Client: The target is glutamyl-Q tRNA(Asp) synthetase from Eggerthellaceae, possibly just one domain of it. Its sequence is: MTFDAAKSASPTVPVVGRFAPSPSGQLHAGNIFSALIAWLVARQANGCIVLRIEDLDPARCRAEYARDIMRDFKKLGFDWDEGPLFQSTRTQAYQEAFDQLRQRGLLYPCFCSRADIHAASAPHGGSVVYAGTCRNLAPDVVARRVHELAEIGRQPAWRVMVPDTVVSFTDRMQGVSTQNLKDTCGDFIVRRADGVFAYQLAVVIDDAAQGVTSVVRGVDLLESAARQQYLQDLLGLPHPAYAHVPLLVNATGRRLSKRDQDASLKRMLETYRFPEALIGHLSYLAGIIDTDEAVTPQELIAVANLDRLRGVSHITFS

My starting design is a 66-residue minibinder: MTLEEFFQKIYERIGDEEFKILRAKIHRVDRKLKKKYGENSPEYKEIEKEFDEIEEAMDRVLEENA

Predicted complex (target, then binder):
């Protein structure tokens, strides 16, 4: 990806980035880093940023976390131009897309275990390759099993059929990404048995609804891009540009300790004193600035070299 | 006037964004002096309290105008 400010966006396609946090906890350093880069990609291109609160799963999401996240973004200087859009208010849009796909014969009910149901609610949910157990059930077996669930007030989960074909895209930071969806995830859940729509469906619908043209997120979600592009194609939705940013790791290259991974902004400021010091330190560790100094996001627009993130999958956070 | 009152007047004139830039600049000067002289040097110790008071006053102004 070329981050030359004069050439980073097409003259005919404005850059619309987004923040899309799930309000299931406090922001941590990885979230803050991804948000910083999303903000910089948009602002260096004179674009805008929309805010979406991805509160799909009411059992995991809390309104106080959404408020805390927005407060923390404000403290960090990560302003946004539109939103927040709460996904909890968007069920009708997801249902309409679901019905379109079902009417085309692209979905089937799945009677598999409760564990599959819970995995689909998170961005990383559904990483296990599905063998297709329910894909080819005879219609009368399907009808009987749906009826049996309905008698006890339940419903099946629903999966979208994936083709045995290769999907490729060029990530602006990680380069060419190639997947065969059948091999890497199989048919994936689009609606859980409890009626909660899956992240993969909701994110593509709402990126389109909010006019998002630039998706910046952690490289842990790189494999989701192929599934999301497949859904975008099925639904006739545009493909945004994707940039997957490095993960923060410890000095041994492993996941941060639970304490460091779960540290809130408030706790991190006990060390860094104020947000600009944290932002400067993260930017320095990422290599986008040359000196480990306090800096505002606004100052970074002129000096941050985002091309230094090309091909980087991990940054040691210390 | 107090240091906080002084910075409140600055805040009102330059606004939230420029005030945060000013705080970052002051912090960069403080860190540069620590590095140049050493944190425990007599030269830095003479001004350490003043930098702490300035930064705390600026933090309070930002908190009160949030």

Where does it sit?

Consultant: Mainly on the helices and loops between target residues 272 and 299, using its second and third helices. All structures and outcomes here are computed predictions, not laboratory measurements.

Client: The first step is A to N at position 24, in the binder's second helix. A24 rests against the target's E276 and A294. What would you anticipate?

Consultant: A predicted decline in binding. No reliable pose emerges; perhaps the larger, polar asparagine lacks room.

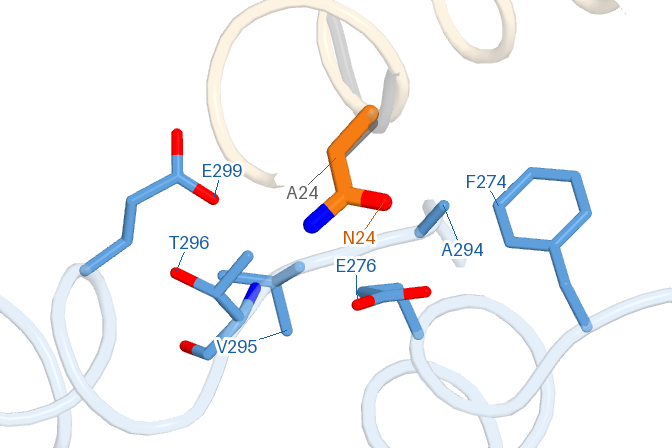
A to N at position 24, overlaid on the earlier pose near E276 and A294, with the old side chain gray, the new orange and target residues blue. In every panel, a dashed line is a polar contact in that particular model; a bond that most other predictions lack is treated as absent in the text.

Client: Binder E17, on the same helix, lies against target Q298. Does E to Y at position 17 make a better binder?

Consultant: No, a poorer one is predicted, with uncertain placement. The ring may be too bulky here.

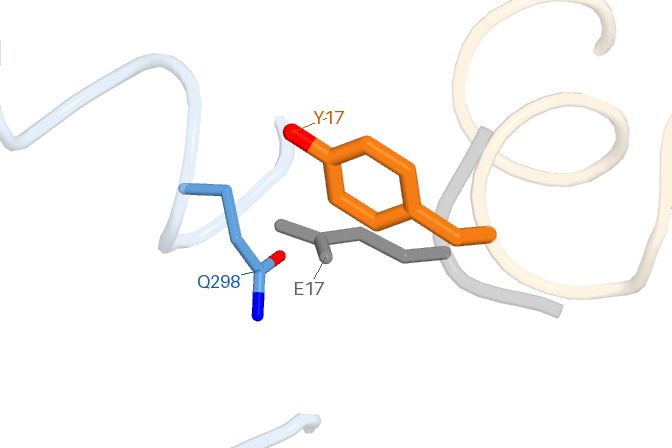
E to Y at position 17, beside target Q298.

Client: Binder R23, also on that helix, touches target F274 and forms a salt bridge with E276. Comment on R to F at position 23.

Consultant: It disfavours predicted binding and leaves no dependable pose. Phenylalanine cannot pair with the acidic E276, which probably matters.

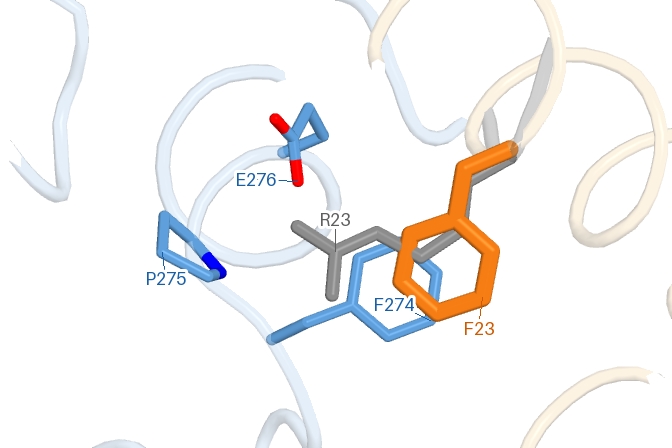
R to F at position 23, overlaid on the earlier pose near target F274 and E276.

Client: Nearby, binder K20 only grazes target K74, K75, E276 and T296. Would K to H at position 20 outcompete the best design so far?

Consultant: No, it is expected to lose, and its pose is unclear. Histidine is shorter and mostly neutral, so it may offer this polar patch less.

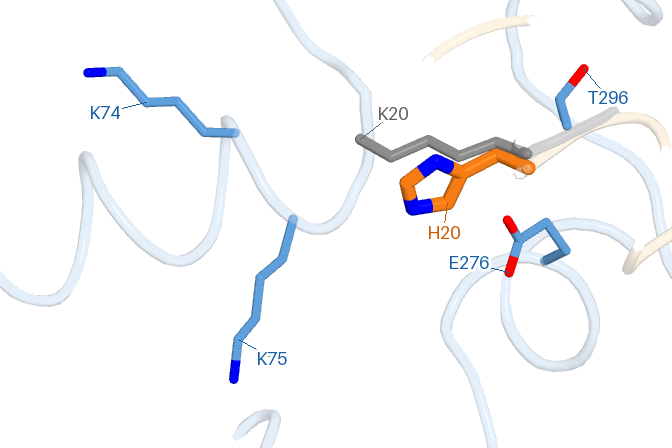
K to H at position 20, near target K74, K75, E276 and T296.

Client: On the third helix, binder E55 forms a salt bridge with target R273. Does E to Y at position 55 strengthen binding?

Consultant: Yes, greatly, in the prediction, and it carries forward. Y55 lies against target F274. Covering that exposed aromatic side chain plausibly outweighs the lost charge pair.

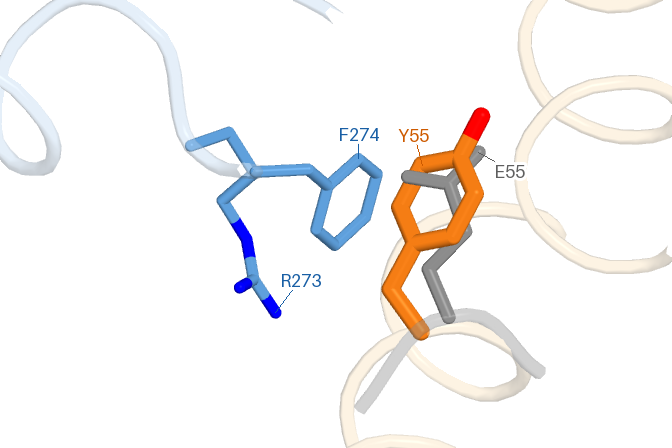
E to Y at position 55, by target R273 and F274.

Client: Back on the second helix, binder H27 contacts target F274 and A294. What would you anticipate from H to Y at position 27?

Consultant: A predicted improvement, so it stays. Y27 keeps both partners, while binder A24 loses its contact with A294. The larger ring may cover this nonpolar patch better.

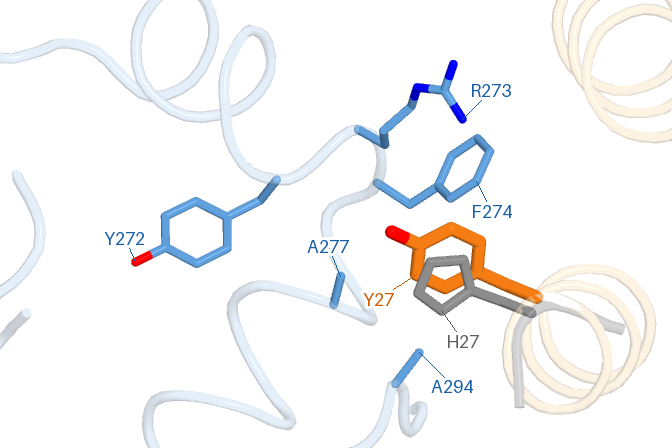
H to Y at position 27, near target F274 and A294.

Client: Next door, binder R28 leans on target E293 and A294, hydrogen-bonds to the A294 backbone and forms a salt bridge with E299. Is R to W at position 28 better?

Consultant: No, it is predicted to be far poorer, with no trustworthy pose. Tryptophan lacks the charge and probably cannot reproduce that network.

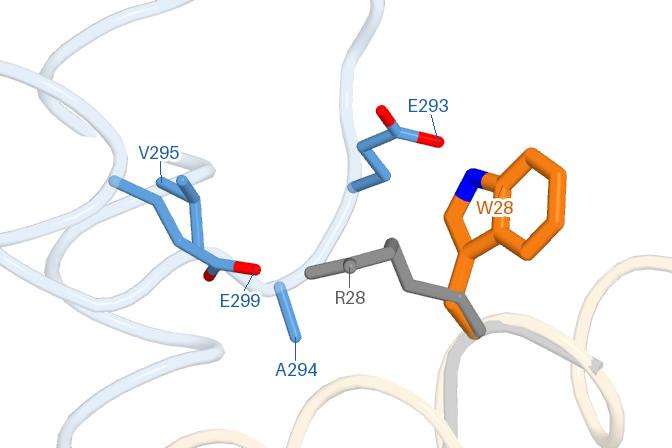
R to W at position 28, overlaid on the earlier pose near target E293, A294 and E299.

Client: Binder K20 still just brushes target K74, E276 and T296. Comment on K to R at position 20.

Consultant: It favours predicted binding and joins the best design so far. R20 hydrogen-bonds to the backbone of target K75. Arginine's long reach and multiple donors probably allow what lysine and histidine miss.

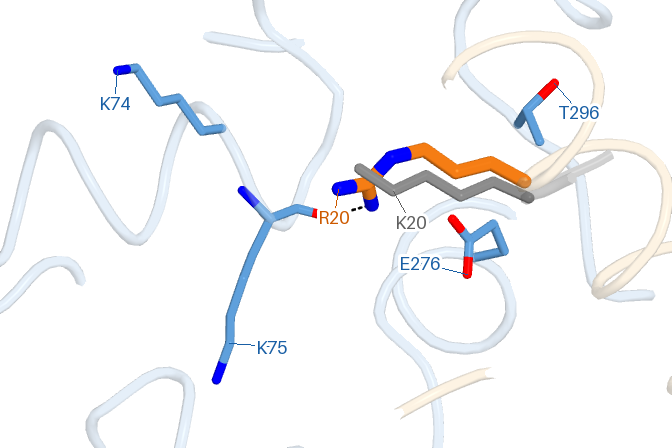
K to R at position 20, near target K74, K75, E276 and T296.

Client: Its neighbour I21 nestles against target T296, Q298 and E299. Would I to D at position 21 outcompete the best design so far?

Consultant: No, it is expected to lose. D21 puts a negative charge near E299, likely trading nonpolar packing for repulsion. Target A294 also swaps contact from binder Y27 to A24.

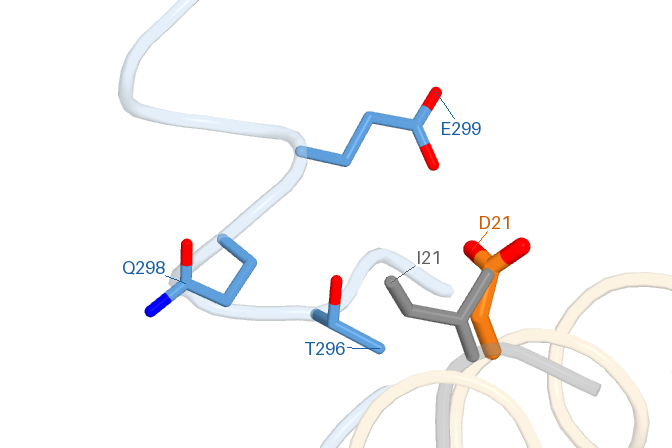
I to D at position 21, by target T296, Q298 and E299.

Client: Binder Y27 covers target F274 and A294. Does Y to N at position 27 strengthen binding?

Consultant: No, predicted binding gets much weaker. Yet N27 touches both residues, and binder A24 and R31 gain contacts, so the contacts alone don't explain it. A small amide may cover the patch less well than either ring.

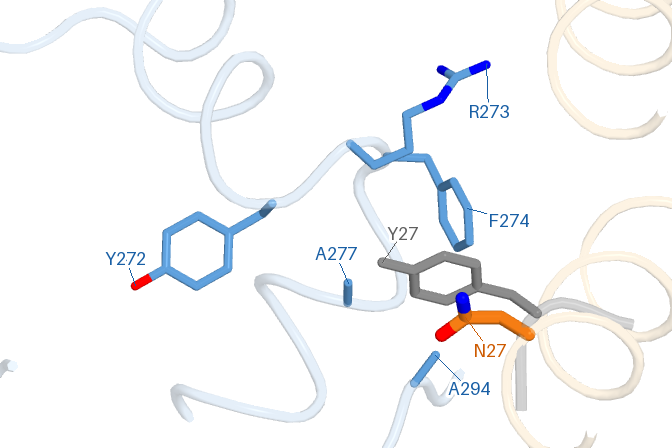
Y to N at position 27, near target F274 and A294.

Client: Binder R23 still touches target F274 and pairs with E276. What would you anticipate from R to W at position 23?

Consultant: A steep predicted decline, with no settled pose. Like phenylalanine, this ring apparently cannot make up for the salt bridge.

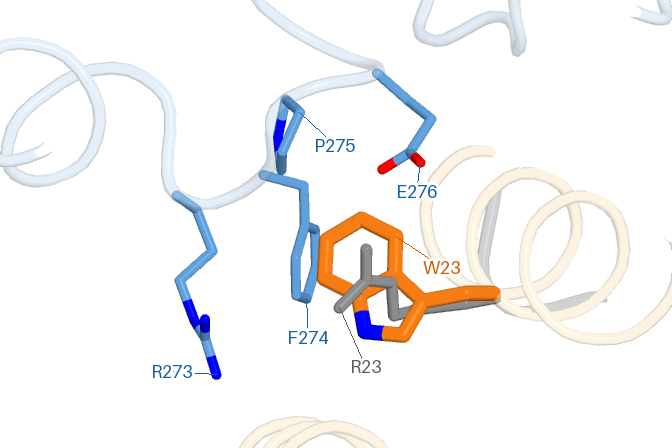
R to W at position 23, overlaid on the earlier pose near target F274 and E276.

Client: Binder R28 retains its links to target E293, A294 and E299. Does R to M at position 28 give a better binder?

Consultant: No, a far poorer one is predicted, again without reliable placement. Methionine is slim and flexible, so the missing polar head, more than bulk, probably explains both losses here.

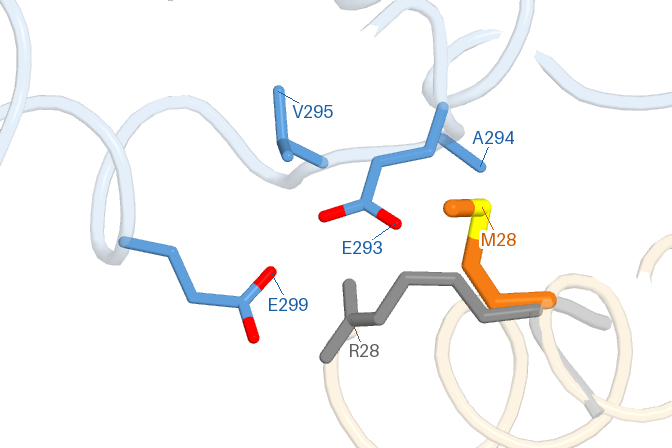
R to M at position 28, overlaid on the earlier pose near target E293, A294 and E299.

Client: Binder E17 remains against target Q298. Comment on E to V at position 17.

Consultant: It favours predicted binding and is kept. V17 touches the same residue, so the reason is uncertain. A compact nonpolar group may fit better than glutamate or bulky tyrosine.

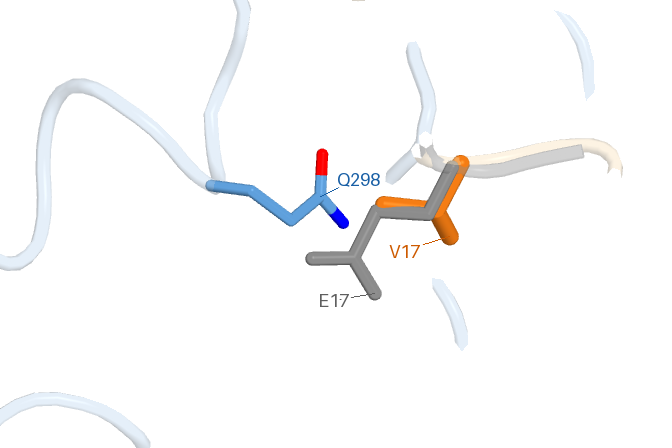
E to V at position 17, beside target Q298.

Client: Would R to L at position 23, replacing the arginine that meets target F274 and E276, outcompete the best design so far?

Consultant: No, it is expected to lose heavily. L23 still contacts F274 but has no bridge to E276, suggesting packing alone is insufficient.

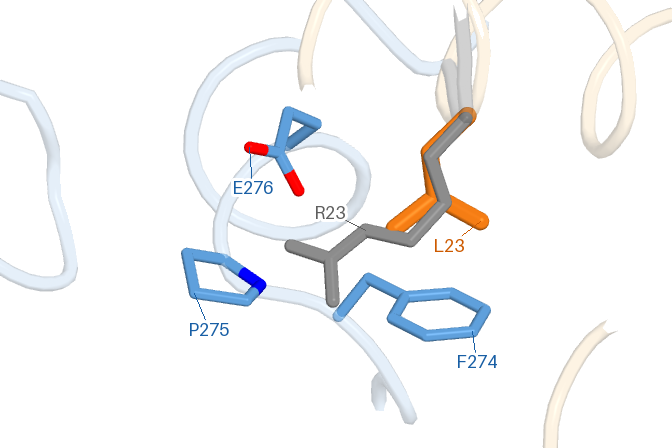
R to L at position 23, near target F274 and E276.

Client: Starting from that same arginine and its contacts, does R to K at position 23 strengthen binding?

Consultant: No, predicted binding gets far weaker. K23 touches F274 but misses E276 despite its charge. Meanwhile, target R273 switches its salt bridge from binder D59 to D52 and meets Y55. Arginine's reach and shape seem necessary for the E276 pairing.

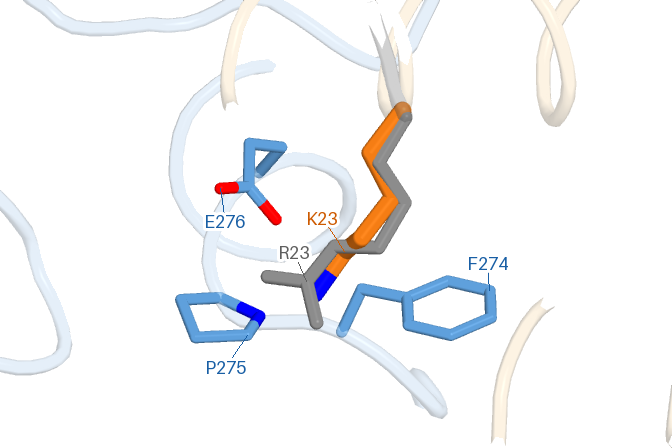
R to K at position 23, near target F274 and E276.

Client: Binder Y55 rests on target F274. What would you anticipate from Y to F at position 55?

Consultant: Essentially no predicted change, so tyrosine stays. F55 also rests on F274, suggesting that the ring matters and the hydroxyl adds little.

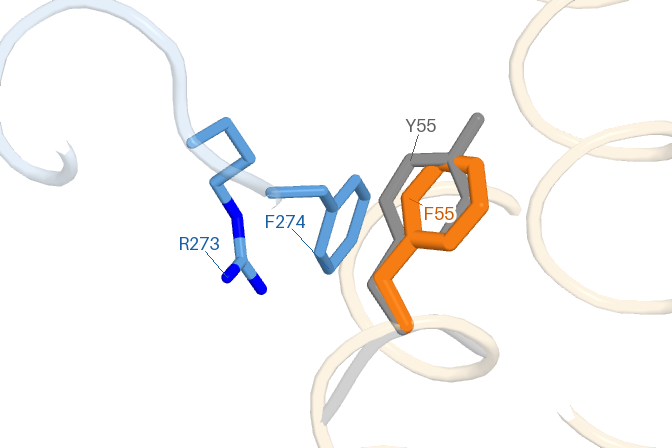
Y to F at position 55, by target R273 and F274.

Client: Which design is best overall?

Consultant: The one carrying the mutations to V17, R20, Y27 and Y55. It has a confidently modelled interface and is predicted to bind far better than the start: MTLEEFFQKIYERIGDVEFRILRAKIYRVDRKLKKKYGENSPEYKEIEKEFDEIYEAMDRVLEENA

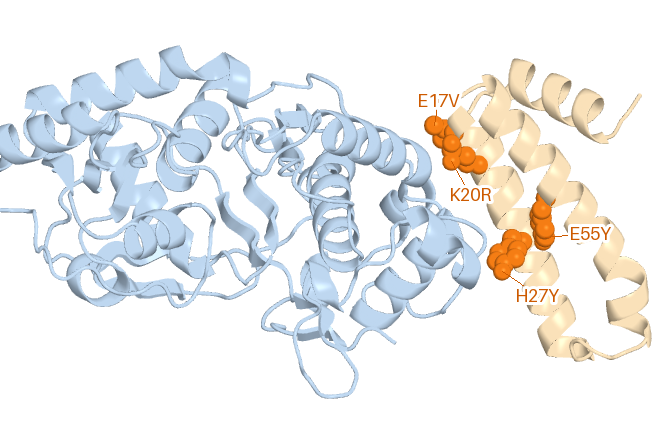
The final complex, with the target pale blue, the binder pale orange and the changed side chains as orange spheres.

Client: So what does this target want from a binder?

Consultant: The predictions favour aromatic rings around target F274: tyrosine at binder position 27, and tyrosine or phenylalanine at 55. They favour arginine at 23 for target E276, at 28 for E299 and the A294 backbone, and at 20 for the K75 backbone. Nonpolar residues suit the rest: valine at 17, isoleucine at 21 and alanine at 24. Binder D59 also pairs with target R273, though no step tests it.

They argue against replacing R23, even with lysine, or giving up R28's polar head. They also disfavour a bulky ring at 17, histidine at 20, an acid at 21 beside target E299, and asparagine at 24 or 27.